The target is a CENP-V/GFA domain-containing protein from Gammaproteobacteria.

Target sequence: MKGSCVCGNVAFAVDVAIEKLYQCHCKICQKQTGTSAVTGCFVATGNFRWISGEDSISSFTKPSGYRYDFCRCCGATVPNMFRSGDKVWIPVGAFDEPISAKVTDHIFVKYKAGWDEIGGDGRLHDEFYPVYE

Starting minibinder sequence: GRRRYRRLVRRVAEALNDDERIDFLLVLAQAGAFEEEGFVRALRAEGVEVPDDLEEAFKVFASVFMPGLFEKVSRLVDEIAAQ

Here is the predicted structure of the unmutated complex.
Amino acid sequence: MKGSCVCGNVAFAVDVAIEKLYQCHCKICQKQTGTSAVTGCFVATGNFRWISGEDSISSFTKPSGYRYDFCRCCGATVPNMFRSGDKVWIPVGAFDEPISAKVTDHIFVKYKAGWDEIGGDGRLHDEFYPVYE
Amino acid sequence: GRRRYRRLVRRVAEALNDDERIDFLLVLAQAGAFEEEGFVRALRAEGVEVPDDLEEAFKVFASVFMPGLFEKVSRLVDEIAAQ
């Protein structure tokens, strides 16, 4: 399974099936994406590899320590590694091929945008739920 | 132990305001640190010697992973430990 940023400079591959997706509805995720939520998944670091463009990745880190990575050429959010080194977070929209997995969990739903409607059969959590497990 | 770690995380999170709590929990997630095992792994991955004392270890974690929350988290950890 391969993915890339909008301009194609950053590209990656995942060597495992993606089985679970989550959405985070907090205000940080809304601002980061410019829409209602971020949709993400996690893979073990050993199942992830960069194909190209790792040197084109920039980071923004809030004073709190929350970080997201993006392609500096096109601005698209790209995968980033957990600081523990054992997992990689992937923005699901970056995959180049269809993902058959569904959103199983929604977190920080109490902060959902009023114009958004959550569909599907995923579990709704008002606050945090540890989706990376 | 695991219960003591979970209780500390919960009590710190409960004492933070909404914006701080979201940031705190998201940083813990990005560090893989919701469980004590992941917490220790995150510190070791950064080359940090893990103090035996949980409260001291948590303050070291906050200084490395949550610099903008460090002062408040450290104060909360001390207050919780004094109870």

All structures and binding outcomes here are computed, not measured.

## Variant 1

True or false: changing the starting binder by Ala31Ser has little effect on predicted binding.

Prediction: False; binding improves, and the change is carried forward. Serine keeps alanine's backbone hydrogen bond to target Ser84, adds one between their backbones, and rests against target Arg83. A closer fit to this loop may explain the gain, although contacts also shift elsewhere.

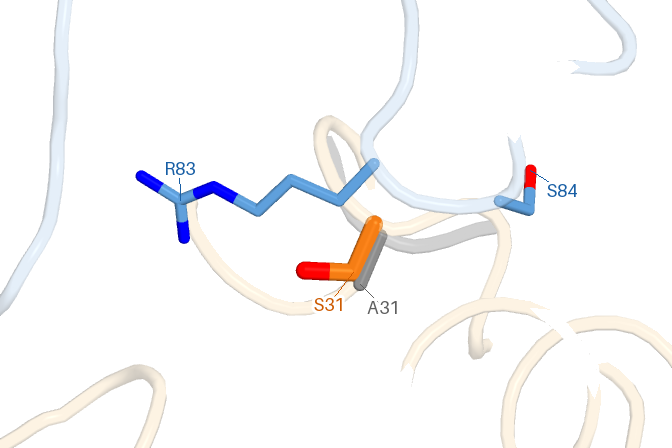
Ala31Ser beside target Arg83 and Ser84, with the old side chain gray, the new one orange and target residues blue. The close-ups each come from a single predicted structure, whose polar contacts are dashed; some don't hold up in repeat predictions, and the text doesn't count them.

## Variant 2

With Val27Tyr, Glu35Asp, Ala42Asp and Phe65Asp swapped in, is the binder expected to hold on any differently?

Prediction: Yes, it holds far less well than the best design so far. Previously, binder Val27 meets target Gly65 and Tyr66, while binder Ala42 and Phe65 meet target Arg83. The variant cannot be placed reliably, so no new contacts explain the loss.

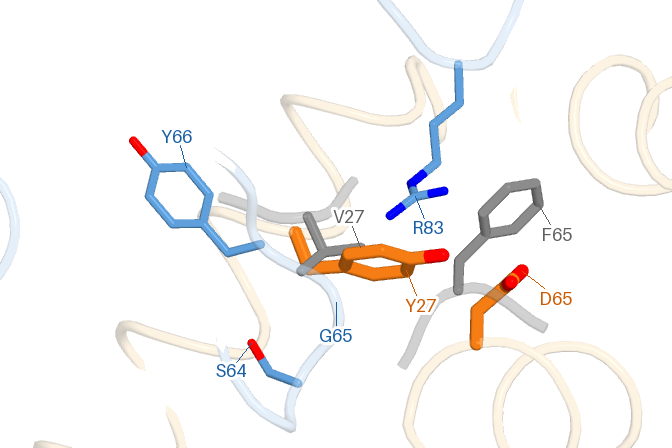
Val27Tyr and Phe65Asp with target Ser64, Gly65, Tyr66 and Arg83.

## Variant 3

True or false: Arg10Leu, Ala13Arg, Gln30Arg and Ala42Val together loosen predicted binding.

Prediction: True, by a wide margin. Binder Arg30 reaches target Trp89 but loses glutamine's hydrogen bonds to the target backbone at Arg67 and Arg83. That may outweigh a new salt bridge from binder Arg13 to target Glu127, though no change is isolated.

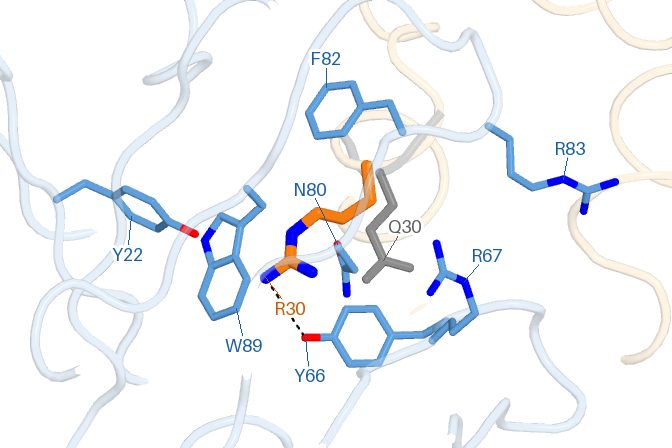
Gln30Arg with target Tyr66, Arg67, Arg83 and Trp89.

## Variant 4

Is the Val27Pro variant predicted to bind more strongly?

Prediction: No, it appears much weaker. Proline retains valine's contacts with target Gly65 and Tyr66, but binder Asp23 loses its hydrogen bond to target Ser64. Lacking a backbone NH, proline probably distorts the binder's second helix.

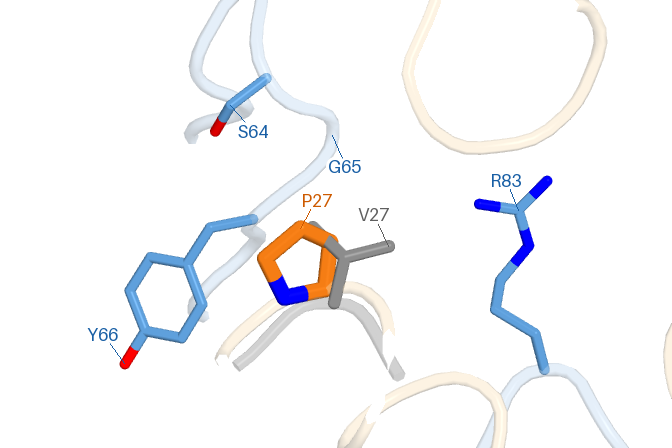
Val27Pro with target Ser64, Gly65 and Tyr66.

## Variant 5

How does Asp52Glu compare with the best design so far in predicted affinity?

Prediction: It matches closely and is not kept. Neither side chain at this binder loop position steadily contacts the target.

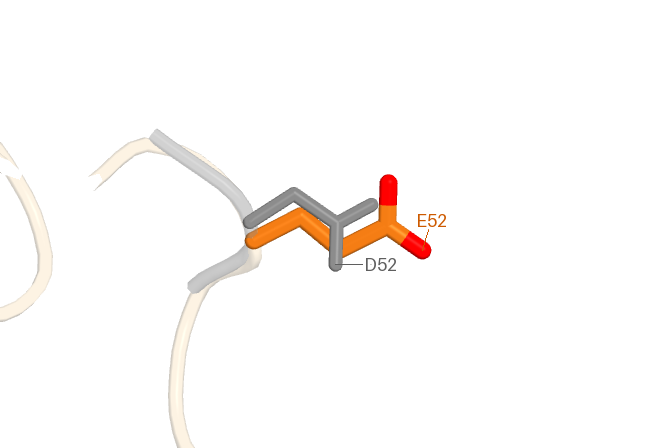
Asp52Glu, with no target residue near enough to draw.

## Variant 6

True or false: Asp23Val changes modelled binding very little.

Prediction: False; binding deteriorates. Valine still touches target Ser64 but cannot reproduce aspartate's hydrogen bond to it or the salt bridge to target Lys62. This polar patch seems to prefer an acidic partner.

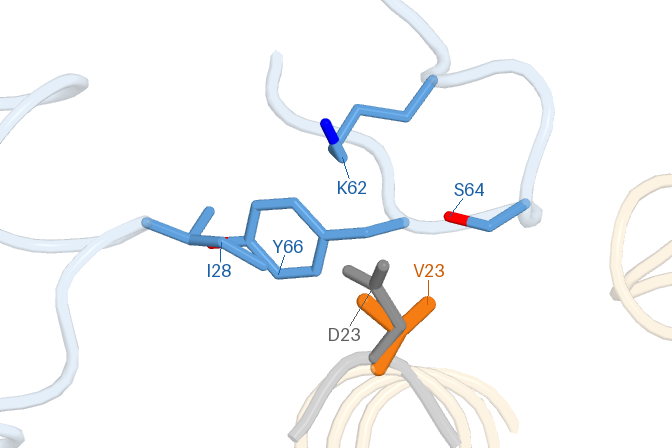
Asp23Val with target Lys62 and Ser64.

## Variant 7

If we swap in Pro67Glu, does the binder's predicted hold change?

Prediction: Not really, and proline stays. Both residues, in the binder's fifth helix, only graze target Pro63, so little seems to be at stake.

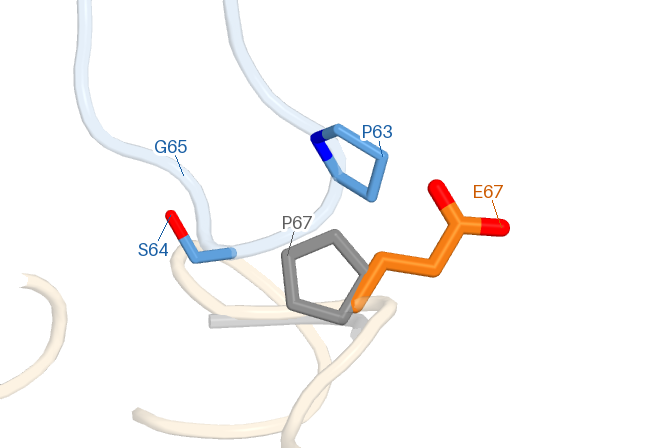
Pro67Glu with target Pro63, Ser64 and Gly65.

## Variant 8

True or false: combining Arg10Lys, Glu14Asn, Arg41Asn and Phe65Leu weakens predicted binding.

Prediction: False; binding is roughly equal, and none is kept. Binder positions 10 and 14 have little or no target contact, and binder Leu65 takes over phenylalanine's packing against target Arg83. Binder Asn41 still meets target Ser84 but loses the salt bridge to target Asp86, suggesting that bridge is dispensable here.

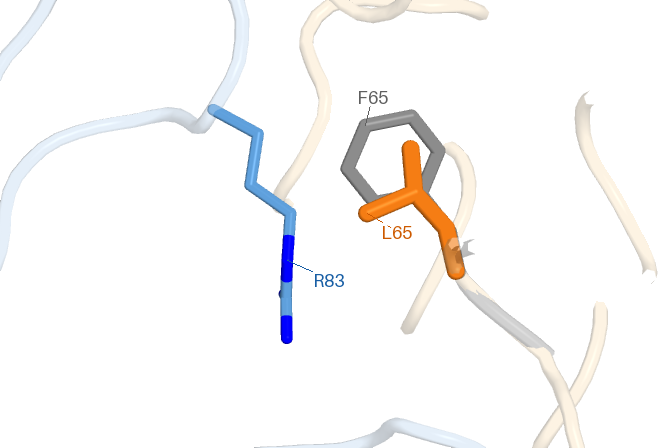
Phe65Leu beside target Arg83.

## Variant 9

Is the Ala29Gln variant predicted to bind more strongly?

Prediction: No, it appears comparable and is set aside. Glutamine keeps alanine's contact with target Phe128, reaches target Phe42 and hydrogen-bonds to target Tyr22. The contacts do not explain why this brings no gain.

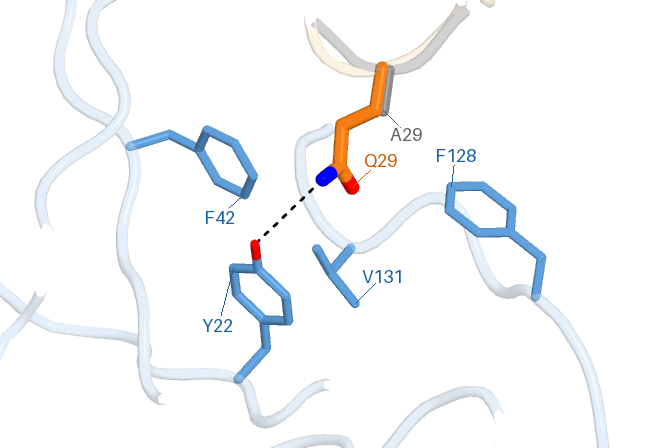
Ala29Gln with target Tyr22, Phe42 and Phe128.

## Variant 10

How does a variant with Leu26Ala, Gln30Met, Arg41Gln and Phe65Asn compare in expected affinity?

Prediction: It falls far short of the best design so far. Binder Ala26 loses leucine's contact with target Phe108, and binder Met30 lacks glutamine's side-chain hydrogen bond to the backbone of target Arg67. Thinner packing and the missing bond are plausible causes, but the changes cannot be separated.

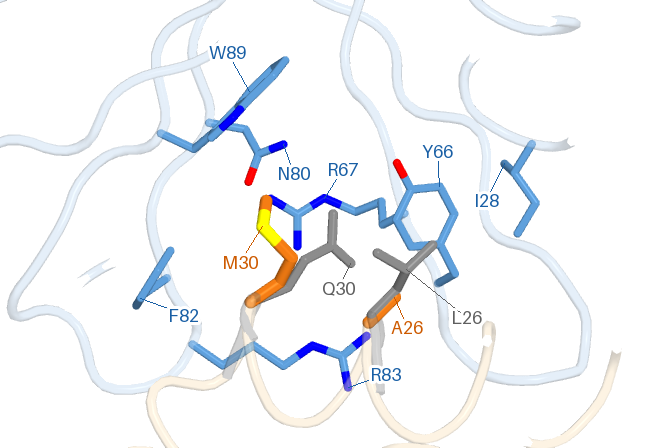
Gln30Met and Leu26Ala with target Tyr66, Arg67, Asn80 and Trp89.

## Variant 11

True or false: Leu25Thr changes predicted binding very little.

Prediction: True, so it is not adopted here. Like leucine, threonine lies against target Phe108 and Phe128, which apparently accept the smaller side chain.

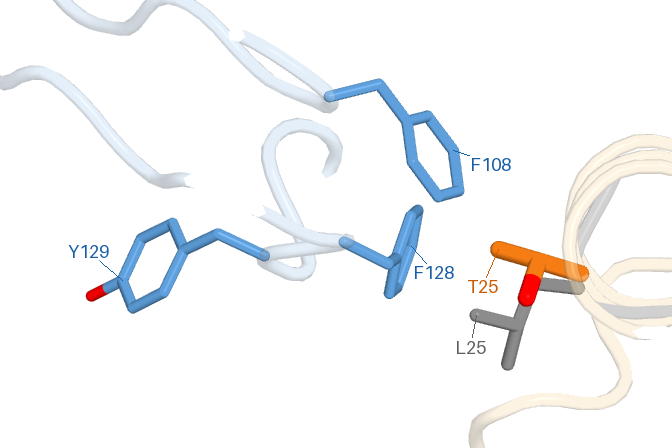
Leu25Thr with target Phe108 and Phe128.

## Variant 12

With Arg41Tyr swapped in, is the binder expected to hold on differently?

Prediction: Yes, its hold weakens. This residue in the binder's third helix still touches target Ser84 but loses its salt bridge to target Asp86. Since the asparagine variant tolerates that loss, tyrosine's bulky ring may be the poor fit.

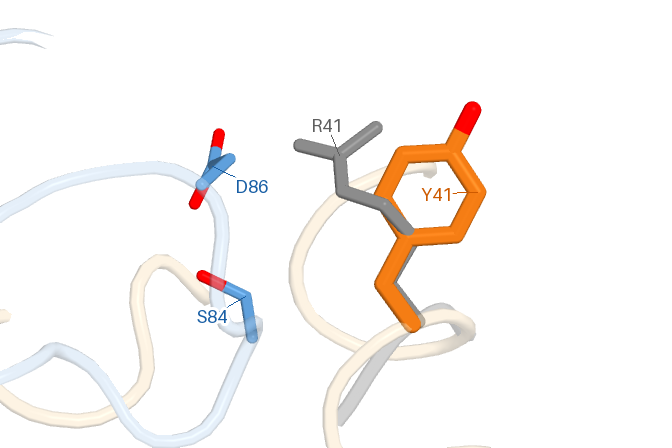
Arg41Tyr with target Ser84 and Asp86.

## Variant 13

True or false: Leu25Ala, Leu26Asp, Glu35Gln and Ala42Leu together make modelled binding less tight.

Prediction: True, far less tight. Binder positions 25 and 26 both lose target Phe108, and binder Ser31 loses its bonds to target Ser84. Replacing leucines with a methyl group and a charge beside aromatic rings is probably costly, though no single change can be blamed.

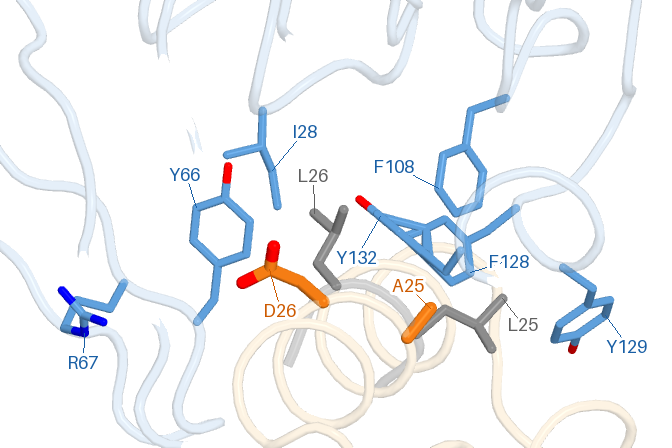
Leu26Asp and Leu25Ala with target Tyr66, Phe108 and Phe128.

## Variant 14

Is a variant with Asp23Glu, Leu25Thr, Ala29Gln and Ala45Arg predicted to bind more strongly?

Prediction: Yes, it appears stronger, and all four changes join Ala31Ser. The longer binder Glu23 preserves the bonds to target Lys62 and Ser64 while reaching target Ile28. Where alanine only brushes target Arg83, binder Arg45 hydrogen-bonds to that residue's backbone and lies along target Ser84 and Gly85.

Binder Thr25 keeps its aromatic neighbors, and binder Gln29 trades target Phe128 for target Phe42. Each of these two is neutral alone, which points toward binder Glu23, Arg45 or a combined effect.

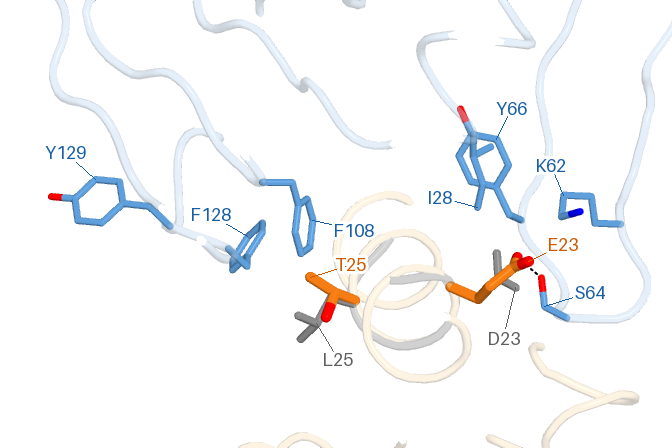
Asp23Glu and Leu25Thr with target Ile28, Lys62, Ser64, Phe108 and Phe128.

## Variant 15

How does a variant with Asp18Val, Val27Leu, Phe34Val and Phe65Gln compare in predicted affinity?

Prediction: It falls far below the best design so far. Binder Val34 keeps target Phe128 but loses phenylalanine's contact with target Tyr132, while the larger binder Leu27 additionally meets target Ser64. Lost aromatic packing or crowding could contribute, but neither is tested alone.

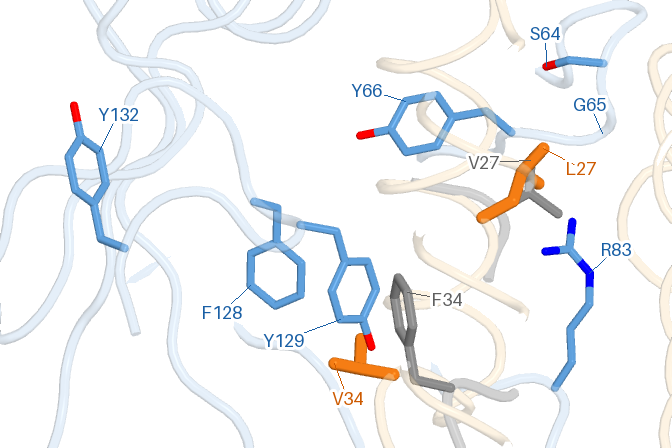
Val27Leu and Phe34Val with target Ser64, Gly65, Tyr66, Phe128 and Tyr132.

## Variant 16

True or false: Gln30Trp leaves computed binding nearly unchanged.

Prediction: False; binding deteriorates sharply. Tryptophan reaches target Phe42, Phe82 and Trp89 and hydrogen-bonds to target Tyr66, but forfeits glutamine's bond to the backbone of target Arg67. Binder Ser31 also loses a bond to target Ser84. The arginine and methionine variants lack the same Arg67 bond, suggesting that extra packing cannot replace it.

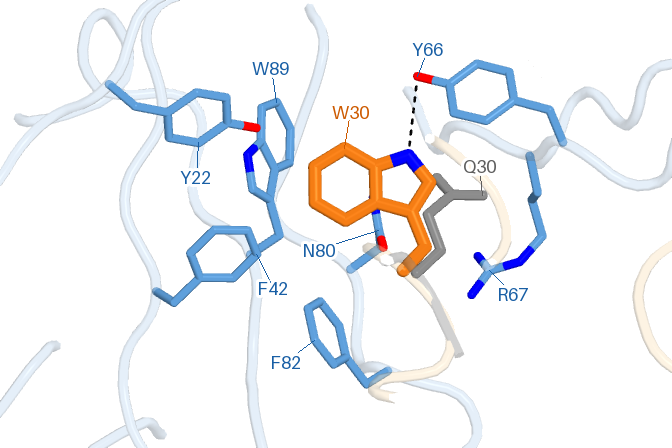
Gln30Trp with target Phe42, Tyr66, Arg67, Phe82 and Trp89.

## Variant 17

If we swap in Arg6Leu, does the predicted hold differ?

Prediction: Not really, and the change is dropped. Arginine in the binder's first helix makes no lasting target contact, and leucine only skims target Tyr132.

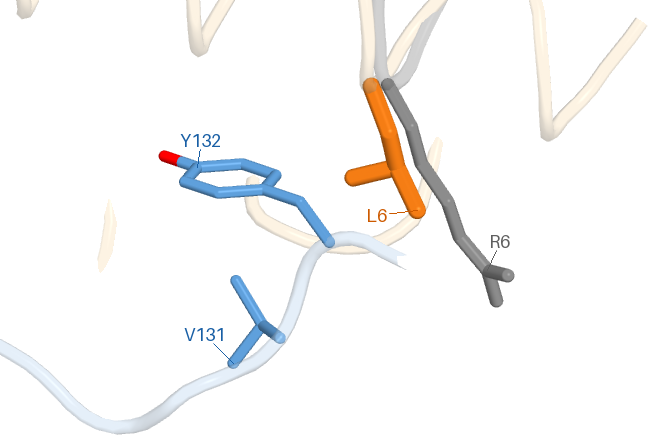
Arg6Leu with target Val131 and Tyr132.

## What the predictions favor

The best design overall is variant 14, carrying Asp23Glu, Leu25Thr, Ala29Gln, Ala31Ser and Ala45Arg. It is predicted to bind better than the start, with a confidently modelled interface.

Final sequence: GRRRYRRLVRRVAEALNDDERIEFTLVLQQSGAFEEEGFVRALRREGVEVPDDLEEAFKVFASVFMPGLFEKVSRLVDEIAAQ

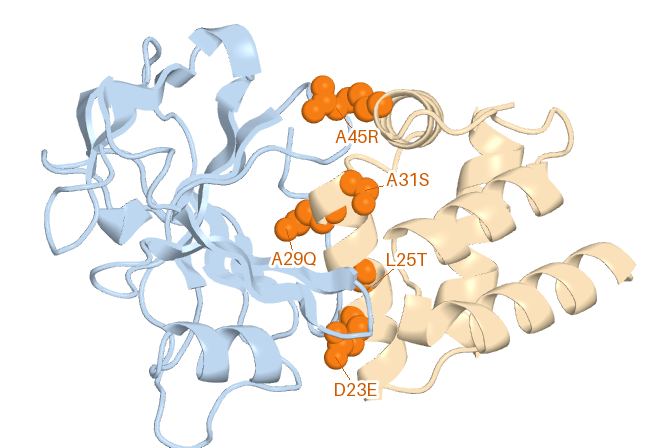
The final complex, with the target pale blue, the binder pale orange and changed side chains as orange spheres.

The binder's second helix carries most of the interface. There the predictions favor an acidic residue at 23 for target Lys62 and Ser64, glutamine at 30 for the backbone of target Arg67, and serine at 31 against target Arg83 and Ser84. Hydrophobic binder residues at 22, 26 and 27, with Phe34 in the following loop, cover target Tyr66, Phe108, Tyr111, Phe128 and Tyr132. Binder Arg45 may help, and the binder tolerates threonine at 25, glutamine at 29 and apparently leucine at 65.

On the binder, the predictions disfavor valine at 23, proline at 27, tyrosine at 41 and trading Gln30's hydrogen bond for bulk. Less certainly, since the changes come in groups, they also disfavor shrinking Leu26 or Phe34, enlarging Val27, and placing polar residues at 26 or 65.